# Side-chain swaps in a nanobody against E3 ubiquitin-protein ligase SINA-like 2

Target, SINA-like 2 from Brassicaceae: MRNKCPACTLPIGNYRSRIMERVVTAVVVPCPNAKHGCKEKFSYGKELAHEKKCAFAPCYCPARNCNYSGVYKDLYSHYDVKHRVTSDNFSCGYPHNACVSVREGLLVLEEYRDGPLVVVQSFKEPQGVCVSVNCIAPSAPGVVKYSYELSYSRGGNNMTFGSGEMNRIRKVSFETPEKDFMLIPYYHQGEVNVLKVLNICIRRVVEEEAEEEEEEHEDEEEEDEDED

Starting nanobody, numbered sequentially along the chain: EVQLVESGGGLVQAGGSLRLSCAASGRTSDILLVGWFRQAPGKERTFVARIYWEFDFTYYADSVKGRFTISRDNAKNTVYLQMNSLKPEDTAIYYCAAVLEGDYSSGQGYWGQGTQVTVSS

Predicted starting complex, target first:
């Protein structure tokens, strides 16, 4: 009985290994962002993968000398209270004329009531000025998604860049992005140090469609009821 | 290190005009932009108009576009808000605010004490 114990007939090494695996997987730990309100709990080791996609993951104030961090909804309130003079408001679906100074390279947009902060950044490059648009929020289910259209007009010419999904970032970067930006060549803007006047239209992406079930809330009859 | 003083407020009848002034002192050579904001009783402060100190780029809230004009006199370190065709809903305390070069991305601004504008019907 070379590989069996009288008290148990299983191979001792293998049996202990399976027990340790079950103990490890039975350990439930809270999300690392529980202090910010996340109530999710996970098997040991799985909480770190969730942390990157948690709606409560900390987001960072885009103001350069501000060290505030918190849930993206609280960041909106923080910015609106502490930094209001340096932000513009926007309404989804309506064009907004914005100015981004080449020297400052940053403009914060706030939706009137709430939402993630939207950040327009400019980056001076040899071929022109790169303009990016991001919102400060985690990439998590249930967090709002935006689309946008950005345009620049000068001297009768117009340039447009559109995105069906604005990138969600937790912290702004001051390095020129590799993608998802509009390039404004210098021949369109005159002097290199002149401010950029941009038009931006931001929209909430609405697609989960609950509408599928509620809007069926009788979609058929609504379609038939459509009058001229 | 920048101080702002608003003046020019007062009582005016609907359809009338006022000109507000925002005089800046201190580190005025570092001013990037000046804006006007207003706060109606019981409401939050809202944007009215903005001008960049060194060039004539201006921006207006939709509610005042065509009626208000922002301008500057850098020799006097003063920004003006010409308010025409005033309406009772323009009644508010009007504040000017300045943002210094390099402070925009830090989110810092300097505020005046405000001047009352009252528009009677």
């Amino acid at each position: 009985m070379r590989n069996k114990c009288p008290a148990c007939t299983l191979p001792i090494g293998n049996y202990r290994s399976r027990i340790m695996e079950r103990v490890v997987t039975a350990v439930v730990v809270p999300c690392p962002n529980a202090k910010h309100g996340c109530k999710e709990k996970f098997s040991y080791g799985k909480e770190l993968a969730h942390e990157k996609k948690c709606a409560f993951a900390p987001c960072y104030c885009p103001a350069r000398n501000c060290n505030y961090s918190g849930v993206y909804k609280d960041l909106y309130s923080h910015y609106d209270v502490k930094h209001r003079v340096t932000s513009d408001n926007f309404s989804c679906g309506y064009p907004h004329n914005a100015c981004v100074s080449v020297r400052e390279g940053l403009l914060v947009l706030e939706e009137y009531r709430d939402g993630p902060l939207v950040v327009v950044q400019s980056f001076k490059e040899p071929q022109g000025v790169c303009v990016s648009v991001n919102c400060i929020a985690p990439s998590a289910p249930g967090v709002v998604k935006y689309s946008y259209e950005l345009s620049y007009s000068r001297g009768g010419n117009n340039m447009t860049f559109g995105s069906g999904e604005m990138n969600r970032i937790r912290k702004v970067s001051f390095e020129t992005p590799e993608k998802d930006f509009m390039l404004i060549p210098y021949y369109h803007q005159g002097e290199v140090n002149v401010l950029k006047v941009l038009n931006i239209c931001i929209r909430r992406v609405v697609e989960e469609e609950a509408e599928e079930e509620e809007e069926e809330h009788e979609d058929e009859e609504e379609e038939d009821e459509d009058e001229d | 290190e920048v101080q702002l003083v608003e003046s020019g407020g007062g009582l005016v009848q609907a359809g009338g005009s006022l000109r507000l002034s925002c005089a800046a002192s201190g580190r005025t050579s570092d001013i990037l932009l000046v804006g006007w904001f207003r706060q109606a009783p019981g409401k939050e402060r809202t944007f009215v108009a903005r001008i960049y100190w060194e060039f004539d780029f201006t921006y207006y809230a939709d509610s005042v576009k065509g009626r208000f004009t922002i301008s500057r006199d850098n020799a006097k370190n003063t920004v003006y808000l010409q308010m025409n065709s005033l309406k009772p809903e323009d009644t508010a305390i009007y504040y000017c605010a300045a943002v210094l070069e390099g402070d925009y991305s830090s989110g810092q601004g300097y505020w005046g004490q405000g001047t009352q504008v009252t528009v009677s019907s």

All structures and effects described here are predicted by modelling, and none has been tested experimentally.

## Gly109Met

The binder receives Gly109Met in CDR3, and the predicted outcome is essentially no change in binding. Glycine only grazes the target's Val85, whereas methionine packs against it. Binder Phe57 gains contact with target Ala98, while binder Gly107 loses its backbone hydrogen bond to target His83. The starting design remains the baseline, the best design so far, against which each mutant is compared.

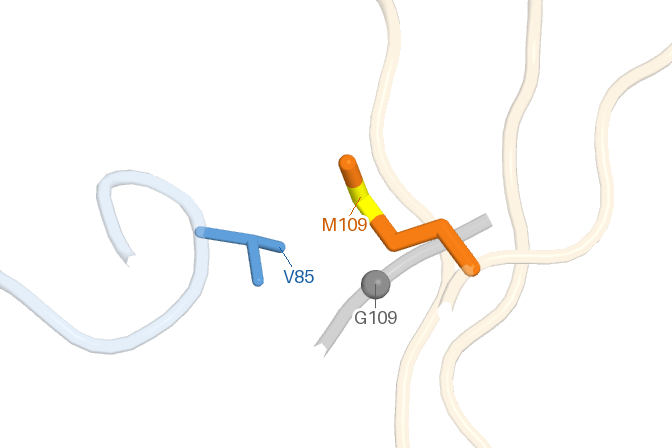
Gly109Met beside target Val85, with the old side chain gray, the new one orange and target residues blue. Dashes in these pictures mark polar contacts in a single prediction; the text counts only contacts that most of the models share.

## Arg50Met

With Arg50Met installed in CDR2, the binder is predicted to be far inferior. Arginine forms a salt bridge with target Asp88, which uncharged methionine cannot replace, and the mutant cannot be placed reliably on the target. The charge pair probably anchors the complex, and Arg50 stays.

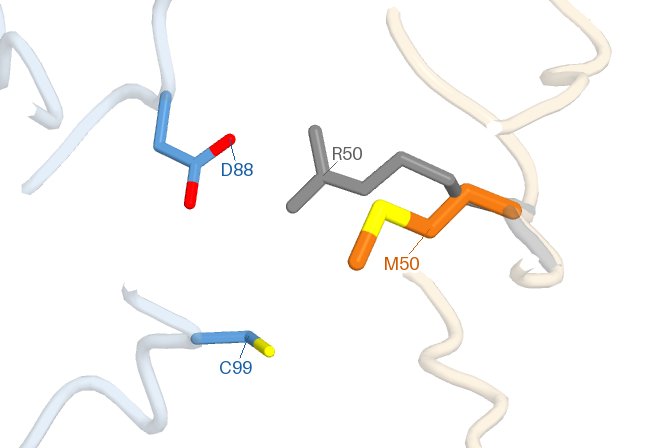
Arg50Met laid onto the earlier design's pose, with target Asp88 and Cys99.

## Gly107Arg

The Gly107Arg swap in CDR3 sharply reduces predicted affinity. The glycine backbone hydrogen-bonds to target His83; with arginine, no dependable binding mode emerges. Gly109Met loses that bond harmlessly, so the likelier cause is the bulky, charged side chain or a backbone shape that requires glycine.

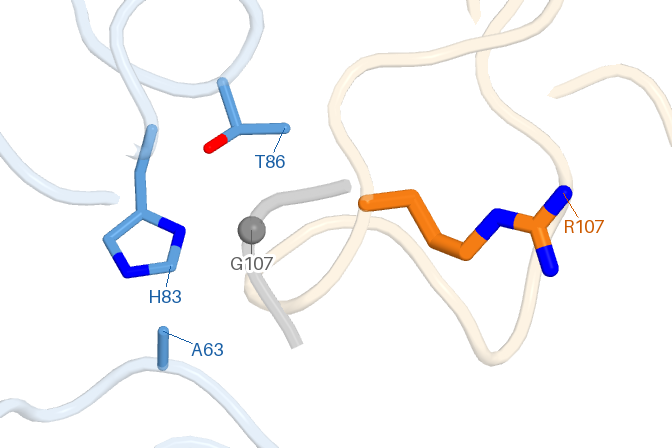
Gly107Arg with target Ala63, His83 and Thr86.

## Ser105Gly

The Ser105Gly mutant's modelled binding parallels the baseline. This CDR3 serine hydrogen-bonds through its backbone to target Glu104 and to the backbone of target Arg64. Glycine preserves both interactions, suggesting that the side chain adds little in this design.

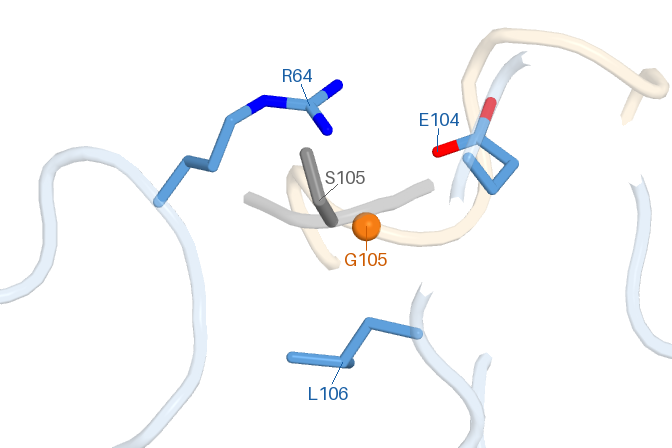
Ser105Gly with target Arg64, Glu104 and Leu106.

## Leu100Tyr

Carrying Leu100Tyr, the binder is expected to attach about as firmly as before. Neither residue at this CDR3 position makes steady contact with the target, so the ring has no partner to engage. The bond from binder Gly107 to target His83 again lapses without evident cost.

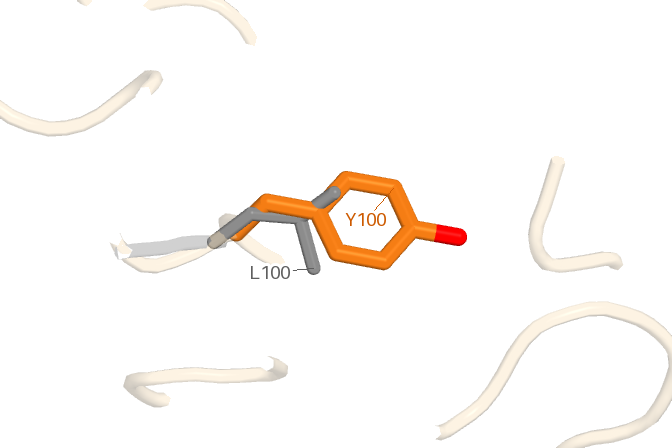
Leu100Tyr, with no target residue close enough to be drawn.

## Ser105Thr

After Ser105Thr, the binder is predicted to bind much as before. Threonine keeps the backbone pairing with target Arg64 but packs against target Glu104 instead of hydrogen-bonding to it. Binder Tyr52 also loses contact with target Leu195. The baseline is unchanged.

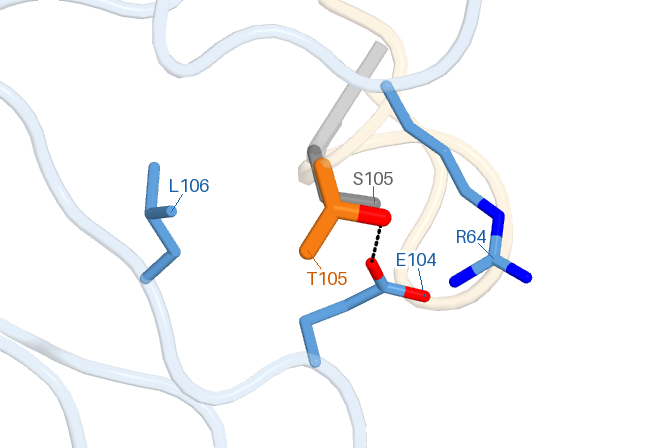
Ser105Thr with target Arg64, Glu104 and Leu106.

## Arg50Gly

The next swap is Arg50Gly, and the predicted outcome is a steep decline in binding. Removing the side chain eliminates the salt bridge to target Asp88, and no credible complex is found. Since a long neutral residue and a minimal one fare alike, arginine's charged tip appears to be what matters.

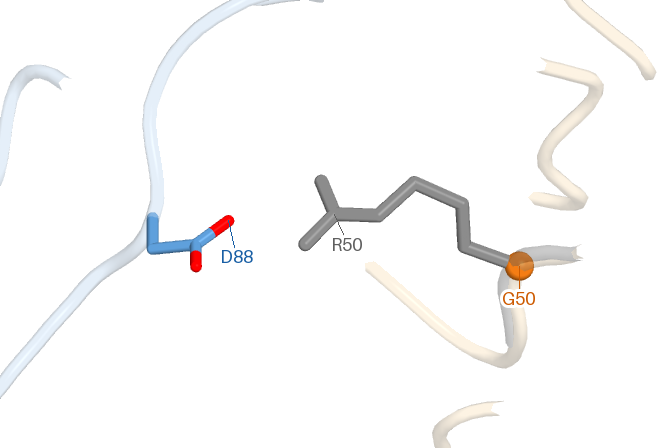
Arg50Gly laid onto the earlier design's pose, with target Asp88.

## Leu32Gly

With Leu32Gly installed in CDR1, the binder is modelled as roughly equivalent. Leucine rests against target Glu104, a contact that glycine gives up. Neighbouring contacts rearrange: binder Arg50 now packs on target Thr86, while binder Tyr104 trades its packing there for a backbone hydrogen bond and reaches target Ser101. The leucine seems dispensable, but removing it brings no advantage.

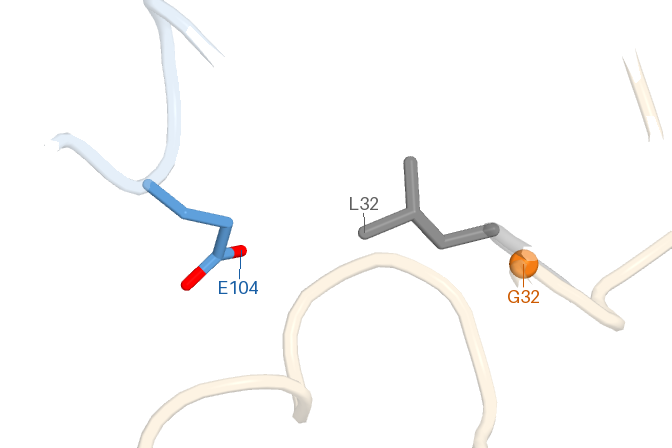
Leu32Gly beside target Glu104.

## Ser105Val

The Ser105Val swap is about neutral for predicted affinity. Serine's backbone hydrogen bonds to target Arg64 and Glu104 give way to packing against those residues and Ala63, and binder Gly107 loses its bond to target His83. The new packing may offset the losses. Serine is retained.

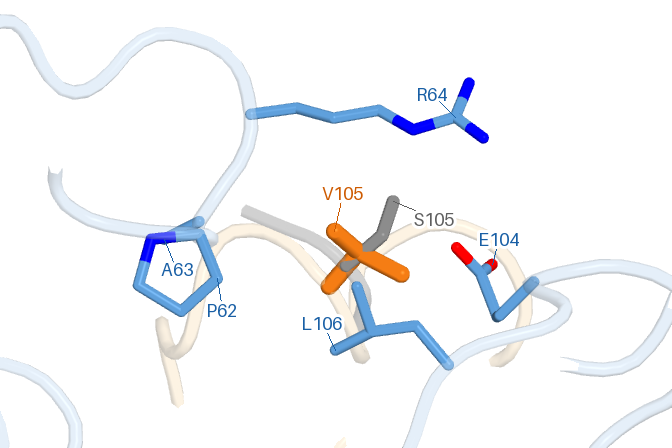
Ser105Val with target Pro62, Ala63, Arg64, Glu104 and Leu106.

## Tyr52Trp

The Tyr52Trp mutant outperforms the baseline in predicted binding. In CDR2, tyrosine packs on target Cys99 and Leu195. Tryptophan keeps only the Cys99 contact, while nearby binder Phe57 gains target Ala98. The broader ring may seat the loop better against the strand bearing Ala98 and Cys99, although Gly109Met gains the same Ala98 contact without benefit. This mutant becomes the baseline.

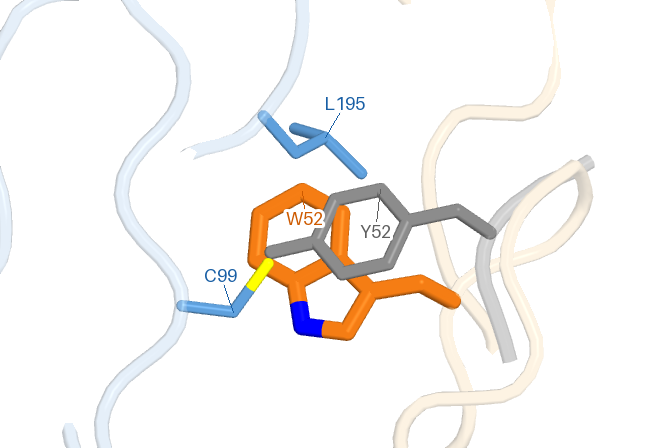
Tyr52Trp with target Cys99 and Leu195.

## Phe57Leu

Carrying Phe57Leu, the binder is expected to attach less firmly. In the new baseline, this CDR2 ring lies across target Asn97, Ala98, Cys99 and Val197, whereas leucine reaches only Cys99. Hydrophobicity alone seems insufficient, probably because the surface suits a broad, flat side chain.

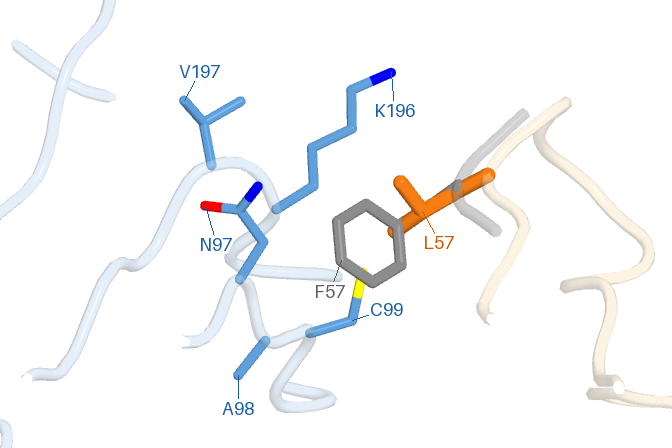
Phe57Leu with target Asn97, Ala98, Cys99, Lys196 and Val197.

## Ser105Thr

Given Ser105Thr, this time alongside Trp52, the binder is predicted to bind less readily. In this baseline, serine adds side-chain hydrogen bonds to target Arg64 and Glu104 and packs on target Leu106. Threonine keeps the backbone pairing with Arg64 and packs on Arg64 and Glu104, but loses the other hydrogen bonds and the Leu106 contact. The swap is probably costly now because serine has more to lose, so it stays.

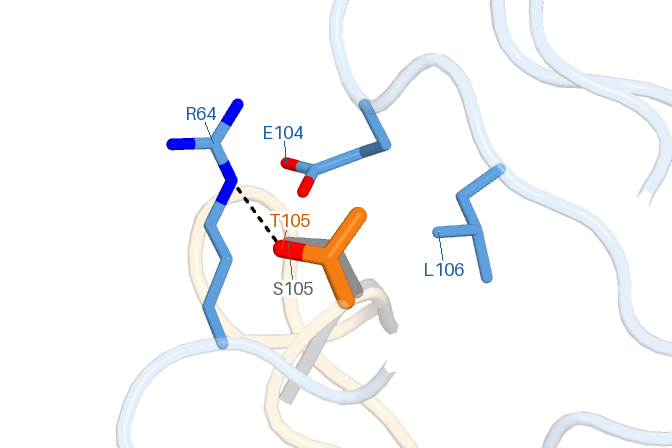
Ser105Thr with target Arg64, Glu104 and Leu106.

## Phe57Ser

The binder next receives Phe57Ser, and the predicted outcome is a decline in binding. The ring's coverage of target Asn97, Ala98, Cys99 and Val197 shrinks to a glancing contact with Cys99. Together with the leucine mutant, this suggests that the position depends on a large packing surface.

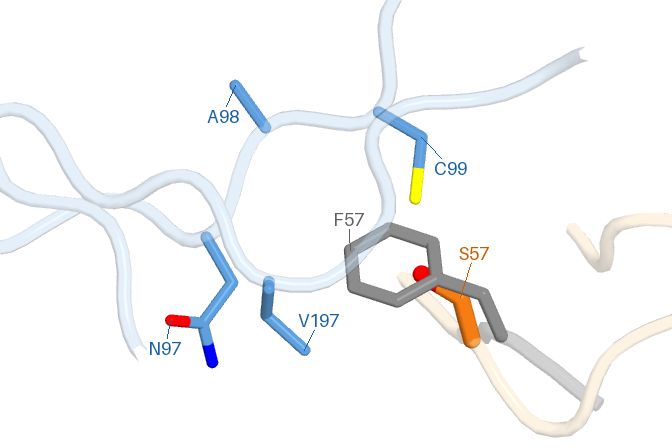
Phe57Ser with target Asn97, Ala98, Cys99 and Val197.

## Leu33Phe

With Leu33Phe installed in CDR1, the binder is predicted to be superior. Both leucine and phenylalanine merely brush target Val85, so the contacts do not explain the gain. The ring might steady the binder's own loops, but that is conjecture. Phe33 joins Trp52 in the baseline.

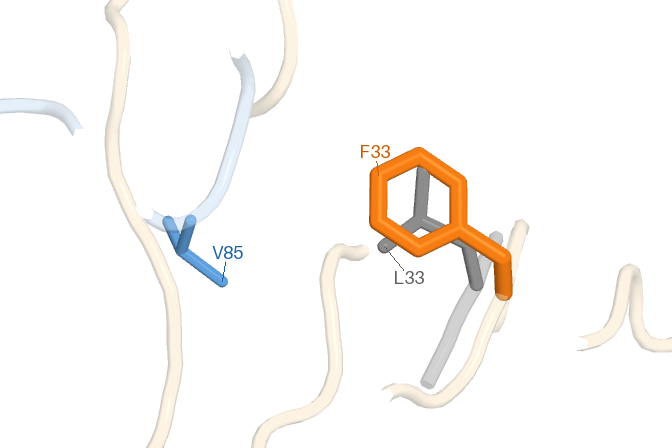
Leu33Phe beside target Val85.

## Ser106Asp

The Ser106Asp swap in CDR3 leaves predicted affinity about the same. Serine lies at the edge of target Ala63, Arg64, Asn65 and His83, and aspartate forms a hydrogen bond to Asn65. Binder Trp52 gains contact with target Ser101, and binder Tyr104 bonds to the backbone of target Thr86, but binder Ser105 loses packing on target Glu104 and Leu106. These changes may cancel, and the swap is not kept.

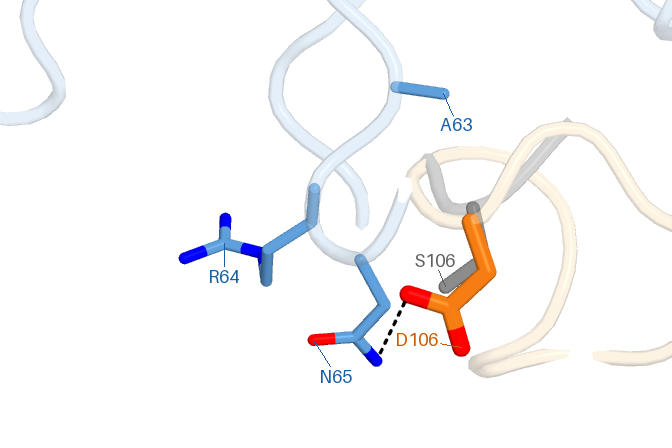
Ser106Asp with target Ala63, Arg64 and Asn65.

## Ser106Lys

The Ser106Lys mutant's modelled binding surpasses the baseline. Like serine, lysine only skims target Ala63, Arg64, Asn65 and His83. However, binder Tyr104 gains hydrogen bonds to the backbones of target Thr86 and Val108, while binder Ser105 loses contact with target Leu106. The benefit may therefore be indirect, through the seating of CDR3, with the Val108 bond distinguishing this mutant from Ser106Asp. Lys106 is carried forward.

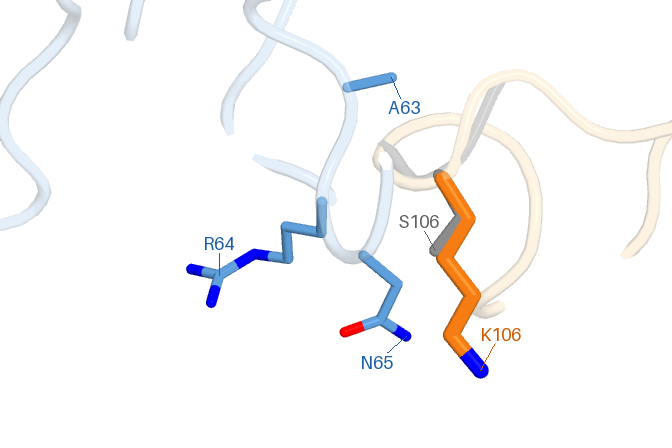
Ser106Lys with target Ala63, Arg64 and Asn65.

## Gly109Asp

Carrying Gly109Asp, the binder is expected to attach far less firmly. Aspartate packs on target Val85, which glycine only grazes, and binder Phe33 and Ala97 also close on that valine. Binder Tyr104 shifts a hydrogen bond from the backbone of target Val108 to that of Leu106. Since methionine is tolerated here in the starting design, the likely problem is a negative charge pressed against a hydrophobic residue. Gly109 stays.

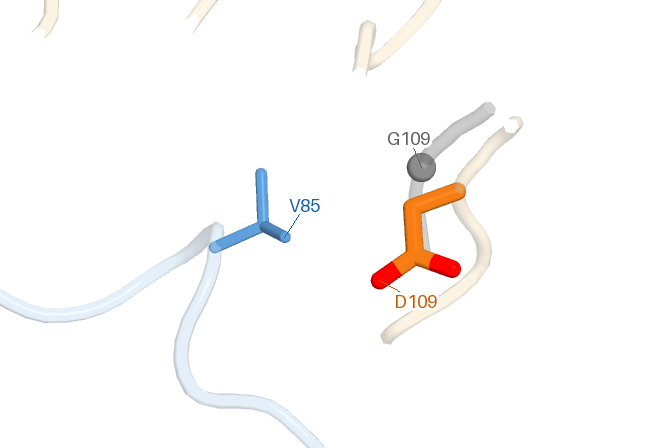
Gly109Asp beside target Val85.

## The resulting design

The best design overall carries Leu33Phe + Tyr52Trp + Ser106Lys. It is predicted to bind far better than the starting nanobody, and its interface is modelled with confidence.

Final sequence: EVQLVESGGGLVQAGGSLRLSCAASGRTSDILFVGWFRQAPGKERTFVARIWWEFDFTYYADSVKGRFTISRDNAKNTVYLQMNSLKPEDTAIYYCAAVLEGDYSKGQGYWGQGTQVTVSS

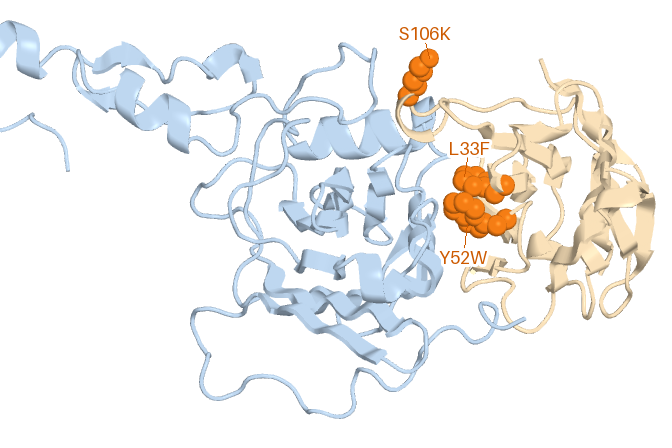
The whole final complex, with the target pale blue, the binder pale orange and the side chains that differ from the start as orange spheres.

## What the target wants from a binder

The predictions favor arginine at binder position 50, paired with target Asp88, and large aromatic residues around target Cys99: tryptophan at 52 and phenylalanine at 57. Target Val85 sits among the binder's hydrophobic Phe37, Val99 and Trp111, although these positions are not varied here.

In CDR3, the models favor serine at 105, hydrogen-bonded to target Arg64 and Glu104 once Trp52 is present, and glycine at 107. Binder Tyr104, bonded to the target backbone, and Glu101, paired with target Arg103, also feature in the interface but are likewise untested. Phenylalanine at 33 and lysine at 106 improve predicted binding despite little direct contact, while positions 32 and 100 tolerate the swaps tried.

The predictions argue against removing the charge at binder position 50, shrinking the ring at 57, putting arginine at 107, or placing an acid at 109 against target Val85.